# Fitting a minibinder to an antirestriction protein

How can a small helical protein cover a water-repelling patch while also satisfying the charged and polar groups around it? That is the problem posed by this site on an antirestriction protein from Oxalobacteraceae, approached here with a 65-residue minibinder.

Target sequence: MEDSNVLQLCAAGSGAGIVARKVTDEQERMLCLPRVGGARFPLLEPTVYGVMGEICASYDGGYWDFYTLSNGGFYMAPASEQVFHLCCDNYFERDVSADTAGLIATAYAYSELSFDAHGAPFARAYERLTAYIRQRADAASIYAALD

Starting binder: MSEREELHAKLLELIDLLEAGRLDEAEEVLREIMRRRTQISWVLAFRSQPDGPKPFIEPYRRVVR

Backbone model:
């Protein structure tokens, strides 16, 4: 019974656990950035996009959706039905959805920015994002990319 | 990636100038970032305040490439 509940929680990525919600209001979208990065918020988007360009040779820009997490976390992902072929330095190589690519790129960016002199907000954002990733059906694949 | 590193340095310069209240210089740095067609979803705008214009965030219309 409890194993079934754990599997359902991981598989669903929602339910009683952490819920992701797409931000559709433009003014709410702008509030996401300072809430995540504080005074360093201008670094977030360019770092995410830069990481995406490094791990996905075919990435050439485009619009990204923002997602809030019910635990206070945040991530962004390409607003696309496209499949992205990722190649990470740790030998992870796989075709993934735009949503999965976004989670990976955002997590990489948080990790990188957490080493900045004022990077504590990004370390907290990383913790909240990984809590969400842990409950997802594709958690093992995402962790393989991040390892 | 030297281009990514250059953009990162420009963004740090922007942040430092804003924290120092050097708004004219901050605006010039932001204009340079935008000239490079850097993808971002925000811009700085300035609002009159009793002690001079202050920056605030507003949504950026999609950059035409």
């Amino acid at each position: 019974m409890e194993d079934s509940n754990v599997l359902q929680l991981c598989a669903a990525g929602s339910g009683a656990g952490i819920v992701a919600r797409k931000v559709t209001d433009e003014q709410e979208r702008m509030l996401c950035l300072p809430r995540v990065g504080g005074a360093r918020f201008p670094l977030l988007e360019p770092t995410v996009y830069g990481v995406m360009g490094e791990i996905c040779a075919s990435y050439d820009g485009g619009y990204w959706d923002f997602y809030t997490l019910s635990n206070g976390g945040f991530y962004m992902a390409p607003a696309s039905e496209q499949v992205f072929h990722l190649c990470c330095d740790n030998y992870f190589e796989r075709d993934v959805s735009a949503d999965t690519a976004g989670l990976i790129a955002t997590a990489y960016a948080y990790s990188e920015l957490s080493f900045d002199a004022h990077g504590a907000p990004f370390a907290r954002a990383y913790e909240r994002l990984t809590a969400y990733i842990r409950q997802r059906a594709d958690a093992a694949s995402i962790y393989a990319a991040l390892d | 990636m030297s281009e990514r590193e250059e953009l990162h340095a420009k963004l740090l310069e922007l942040i430092d100038l804003l924290e120092a209240g050097r708004l004219d210089e901050a605006e010039e740095v932001l204009r340079e970032i935008m000239r490079r067609r850097t993808q971002i979803s925000w811009v700085l705008a300035f609002r009159s305040q009793p002690d001079g214009p202050k920056p605030f965030i507003e949504p950026y219309r999609r950059v035409v490439r």

All structures and outcomes here come from a structural model, so they are plausible predictions that no experiment has checked. Each round mutates the template, the best binder so far, and is judged against it.

## Round 1: R4->Q

In the binder's first helix, R4 lies against target G50 and forms salt bridges with E54 and E112. What does R4->Q do?

Prediction: Computed binding goes down, and the binder cannot be placed reliably. Glutamine is shorter and neutral, so it probably cannot replace arginine's attraction to the glutamates.

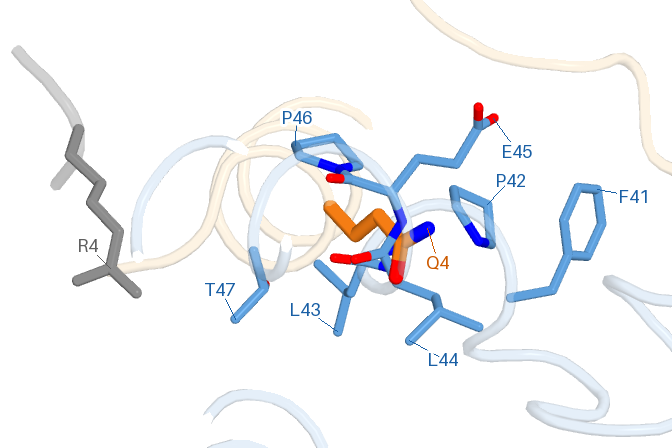
R4->Q overlaid on the earlier pose, with the old side chain gray, the new one orange and target residues F41 through T47 blue. Only one of the repeated predictions is pictured each time, with dashes for its possible hydrogen bonds; the discussion ignores those that don't recur across predictions.

## Round 2: Q39->H

Binder loop residue Q39 touches target Y49 and hydrogen-bonds to the backbone of G62. How does Q39->H fare?

Prediction: It brings a predicted loss, with no dependable binding geometry. Histidine's rigid ring may fit this polar spot less easily than a flexible amide.

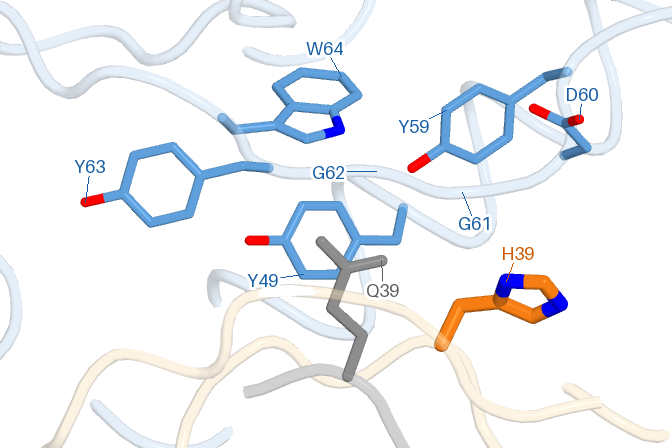
Q39->H near target Y49, G62 and Y63.

## Round 3: Q39->F

What if the same glutamine, with its contacts to target Y49 and G62, undergoes Q39->F?

Prediction: Computed binding is about level, and the template stays. The binder sits differently, with F39 against target P42, so a new nonpolar contact may offset the lost hydrogen bond.

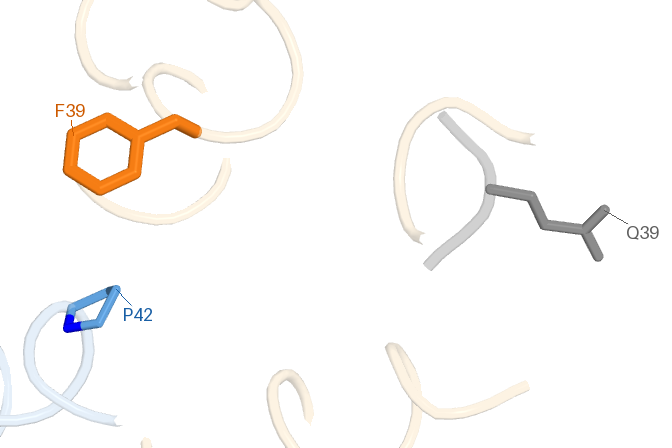
Q39->F beside target P42, with the old binder overlaid on the new pose.

## Round 4: I57->Y

I57, in the binder's fourth helix, rests on target F41. What follows from I57->Y?

Prediction: A predicted gain makes this the new template. Y57 has no lasting target contact, but binder I40 now meets target E45, binder A45 meets target M30, and binder W42 hydrogen-bonds to the target's P42 backbone. Binder P59 and R61 lose their contacts. The benefit seems indirect, perhaps because the larger ring changes how the binder settles.

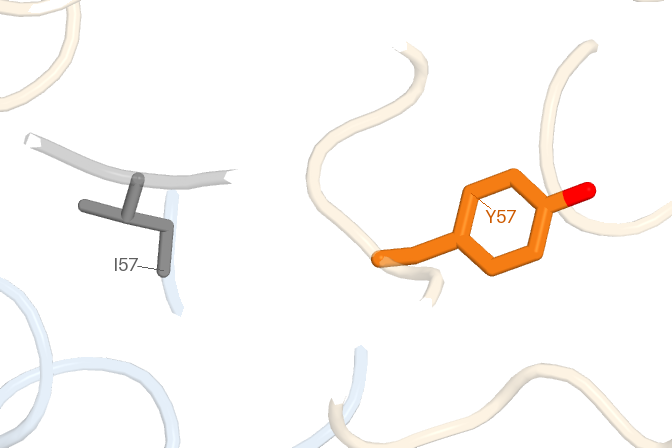
I57->Y with the old binder overlaid on the new pose and no target residue close enough to draw.

## Round 5: H8->R

On the first helix, binder H8 leans on target L43. What is the effect of H8->R?

Prediction: Computed binding falls, and the binder's placement becomes uncertain. Losing the ring's contact with leucine may matter in this template, though no reliable structure shows it.

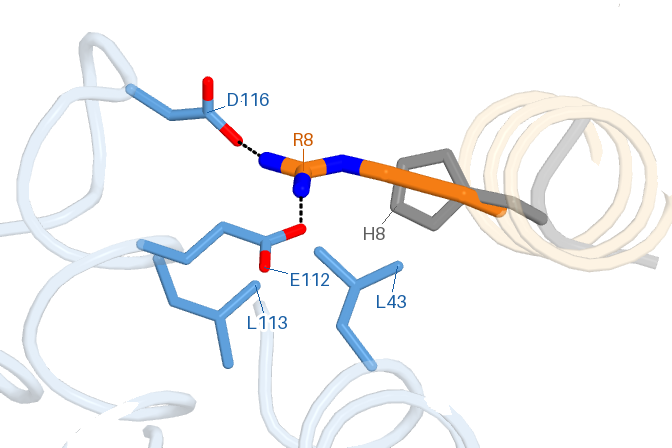
H8->R among target L43, E112, L113 and D116.

## Round 6: H8->R and Q39->G

Binder H8 touches target L43, while binder Q39 now only grazes target E45, Y49, G62 and Y63. How do H8->R and Q39->G behave together?

Prediction: The predicted loss is large, with no trustworthy pose. It exceeds that of H8->R alone, suggesting that glycine adds a cost in this template, possibly by loosening the loop.

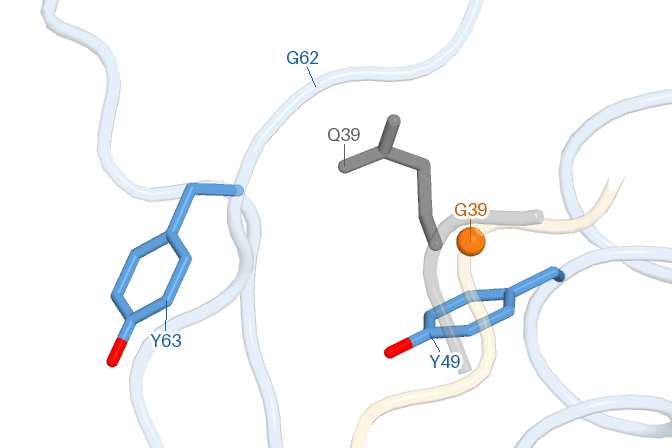
Q39->G near target Y49, G62 and Y63.

## Round 7: I40->L

Binder loop residue I40 nestles against target E45, P46 and Y49. What happens with I40->L?

Prediction: Computed binding drops sharply, and no clear arrangement emerges. Leucine matches isoleucine in size but branches farther from the backbone, so shape probably matters here.

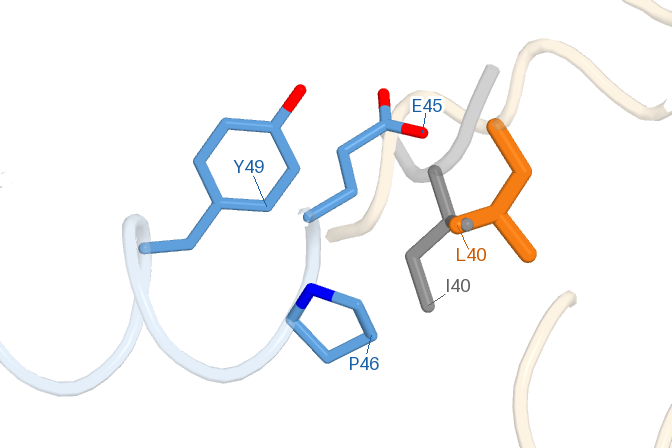
I40->L beside target E45, P46 and Y49.

## Round 8: L7->A and Y60->F

Binder L7 just brushes target P46, and binder Y60 has no consistent target contact. What comes of L7->A with Y60->F?

Prediction: The pair gives a large predicted loss and an unresolved pose. Trimming the leucine could disturb the binder's own packing, and phenylalanine lacks tyrosine's hydrogen-bonding hydroxyl, but neither mutation can be singled out.

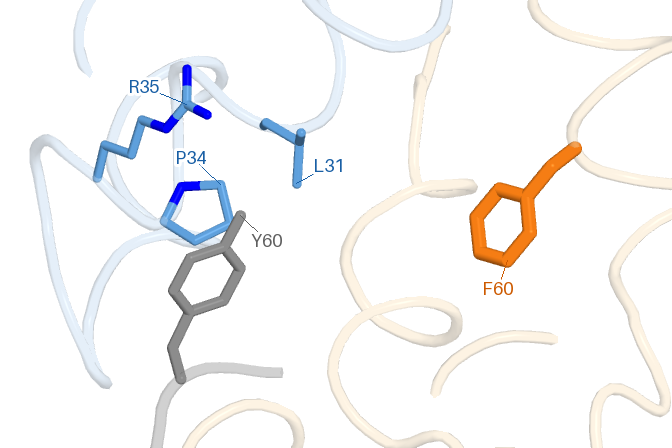
Y60->F overlaid on the earlier pose, near target L31, P34 and R35.

## Round 9: R61->H

Binder R61 has had no stable target contact since losing its salt bridge to target E26 in round 4. Does R61->H change anything?

Prediction: Computed binding goes down steeply, leaving the binder without a reliable position. The contacts do not explain why.

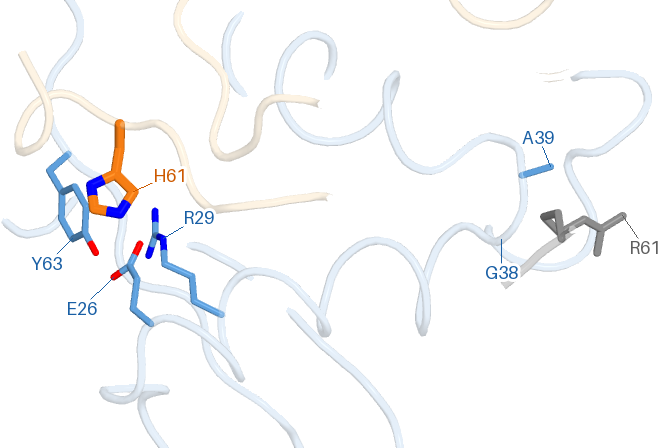
R61->H overlaid on the earlier pose, with target E26, R29, G38, A39 and Y63.

## Round 10: H8->R and P59->W

Binder H8 still touches target L43, and P59, in the binder's fourth helix, has no steady partner. Where do H8->R and P59->W lead?

Prediction: They produce a large predicted gain, and both enter the template. Binder W59 covers target M30, P34 and F41, while binder R8 forms a salt bridge with target D116. Binder V63 reaches target P34 and binder V64 reaches target A39 and F41, although binder F56 leaves that phenylalanine.

Since H8->R alone is a predicted loss on the same template, tryptophan appears to make the difference, probably by spreading its broad ring over the nonpolar patch. Whether R8 helps alongside it remains untested.

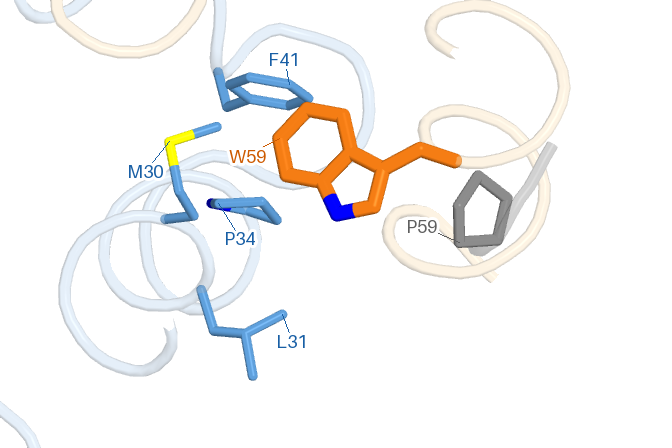
P59->W with target M30, L31, P34 and F41, the old binder overlaid on the new pose.

## Round 11: E19->Q

Late in the first helix, binder E19 makes only glancing contact with target A39. How does E19->Q compare?

Prediction: Computed binding goes up, and the mutation is kept. Q19 touches that alanine just as lightly, so contacts offer no explanation. Removing a negative charge near the helix's C-terminal end might steady the binder.

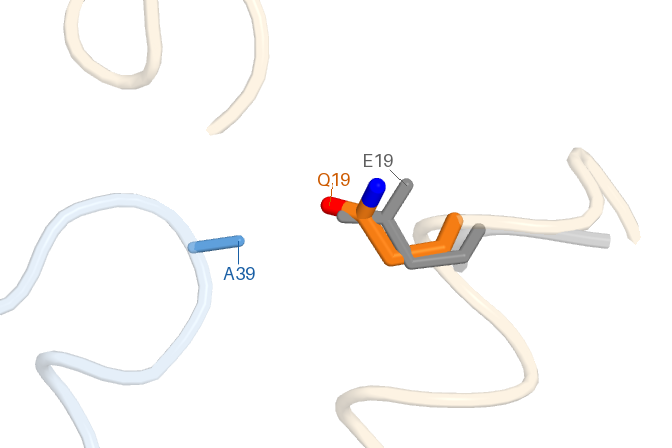
E19->Q beside target A39.

## Round 12: Q39->G and V64->T

Binder Q39 now touches target Y49 and G61 and hydrogen-bonds to Y59 and the G62 backbone. Binder V64 contacts target G38, A39 and F41. What do Q39->G and V64->T do?

Prediction: Computed binding holds roughly steady, and neither is adopted. The binder's G39 backbone hydrogen-bonds to target Y49, and binder T64 stays against target A39 and F41. The new bond may compensate for the missing side chain, and the contrast with round 6 suggests that glycine's cost depends on context.

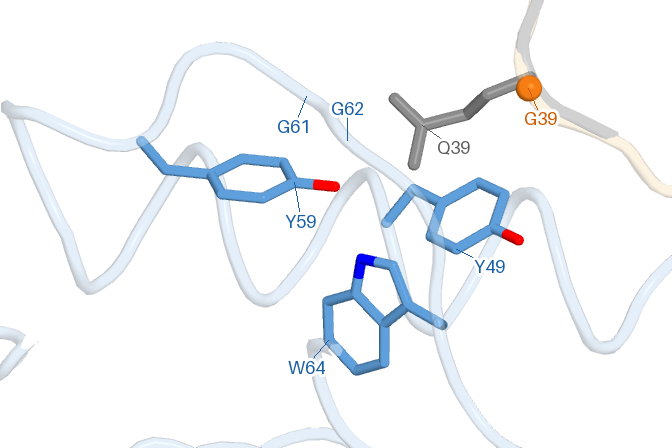
Q39->G among target Y49, Y59, G61, G62 and W64.

## Round 13: I15->V and I40->Y

Binder I15, in the first helix, sits against target R40, P42 and L43, and binder I40 against target E45 and P46. What results from I15->V with I40->Y?

Prediction: There is a large predicted loss. V15 retains only target P42, while Y40 adds target Y49. Binder Q39 loses its hold on target G61 and G62, though binder R8 and L12 gain target E112 and R40, respectively. Valine may underfill its spot, or tyrosine may displace the loop, and the two effects cannot be separated.

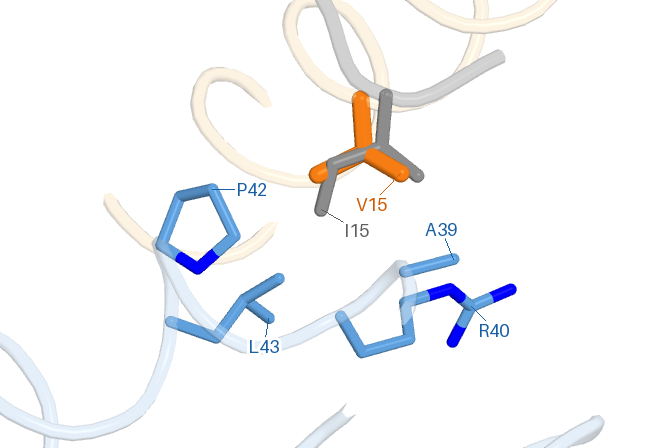
I15->V near target A39, R40, P42 and L43.

## Round 14: E27->M

E27, in the binder's second helix, makes no regular contact with the target. What does E27->M bring?

Prediction: Computed binding rises, and M27 joins the template, also without a steady target contact. Elsewhere, binder F56 returns to target F41 and binder W59 leaves target P34. The cause is unclear, though methionine may alter how the binder's helices pack.

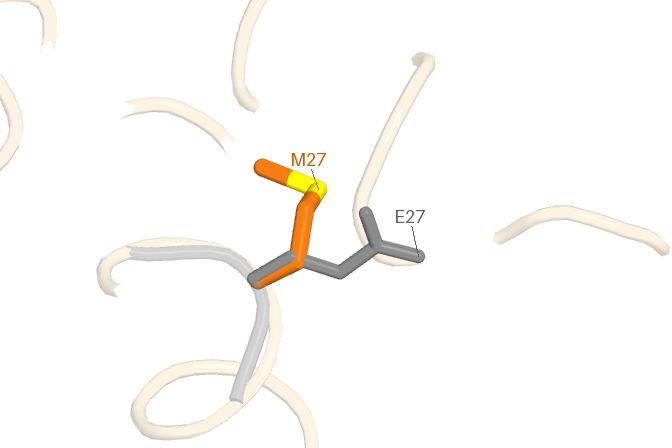
E27->M, with no target residue near enough to show.

## Round 15: I40->L

In the current template, binder I40 lies on target E45 and P46. How does I40->L fare in this setting?

Prediction: The result is a predicted loss. L40 keeps both contacts and adds target Y49, and binder W59 and V63 also gain contacts. However, binder S41 loses a hydrogen bond to target R29, and binder Q39 and Y60 lose packing against target G62 and P42, respectively. Isoleucine's branching may hold the loop in a shape that better suits its neighbours.

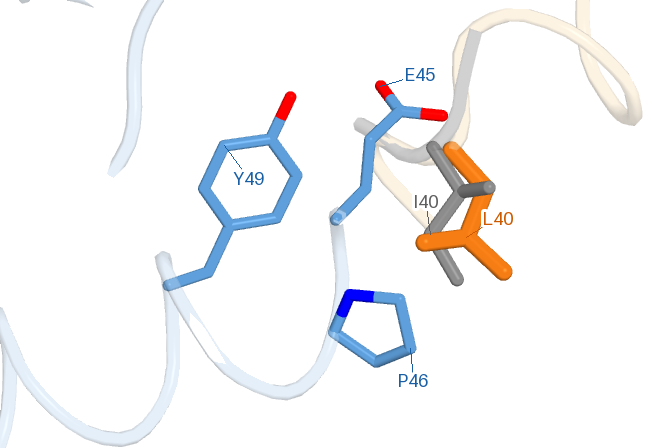
I40->L with target E45, P46 and Y49.

## Round 16: L12->E

Binder L12, on the first helix, meets target L43. What happens when L12->E introduces a charge?

Prediction: Computed binding is essentially unchanged, so leucine stays. E12 forms a salt bridge with target R40 but lies near the negative D116. Binder R8 similarly pairs with target E112 while approaching the positive R40. Attraction and repulsion plausibly cancel.

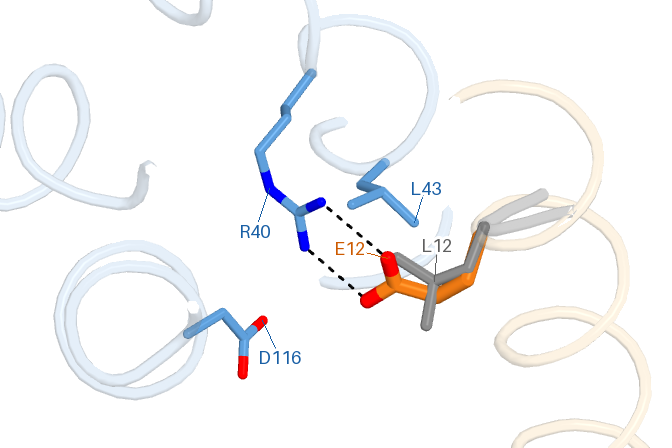
L12->E among target R40, L43 and D116.

## Round 17: K54->R

K54, in the binder's fourth helix, has no persistent target contact. Does K54->R matter?

Prediction: Computed binding stays much the same, and the template keeps lysine. Arginine preserves the charge and also finds no steady partner, which probably explains the tie.

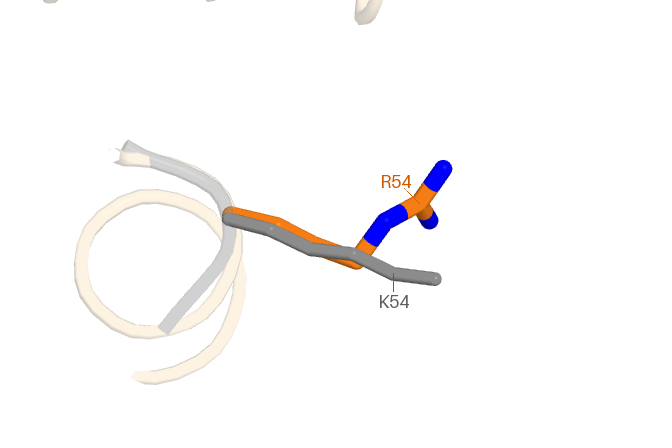
K54->R, with no target residue within drawing range.

## Round 18: I15->H

Binder I15 fits against target R40, P42 and L43. What is the outcome of I15->H?

Prediction: Computed binding goes down heavily, with no credible pose. A flat, polar ring is probably a poor substitute for branched hydrocarbon against proline and leucine.

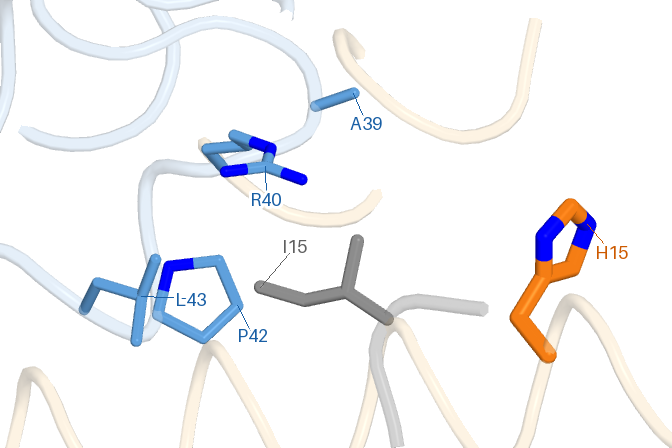
I15->H overlaid on the earlier pose, near target A39, R40, P42 and L43.

## What does this target want from a binder?

The best design is the template from round 14. It carries H8->R, E19->Q, E27->M, I57->Y and P59->W, with a confidently modelled interface and a large predicted gain over the start.

Final binder: MSEREELRAKLLELIDLLQAGRLDEAMEVLREIMRRRTQISWVLAFRSQPDGPKPFYEWYRRVVR

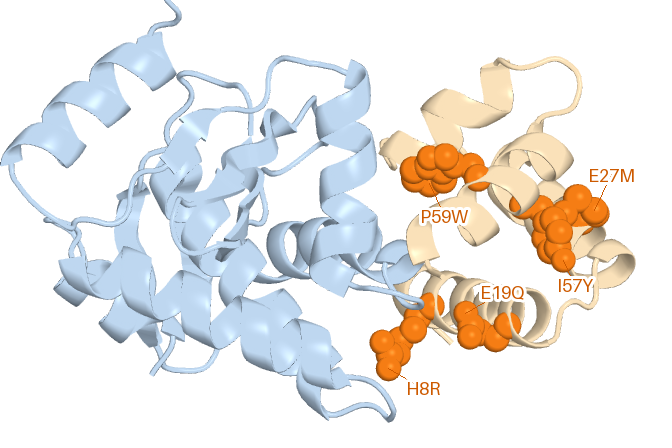
The final complex, with the target pale blue, the binder pale orange and side chains that differ from the start as orange spheres.

The predictions favor broad nonpolar coverage of target M30, F41, P42 and L43. Binder W42, F56, W59 and Y60 gather aromatic rings around target F41, supported by binder V64, while binder L11, L12 and I15 supply aliphatic side chains around target L43.

At the edges, they favor complementary polar groups: binder R4 against target E54 and E112, binder S41 bonded to target R29 and E45, and binder Q39 bonded to the target's G62 backbone, though that glutamine is sometimes replaceable. Binder R8 pairs with target D116, but features in a predicted gain only alongside W59.

The predictions argue against neutralizing binder R4, replacing isoleucine at binder positions 15 or 40, and putting histidine at 15, 39 or 61. They also favor keeping binder Q19, M27 and Y57, which raise computed binding despite making little or no contact with the target.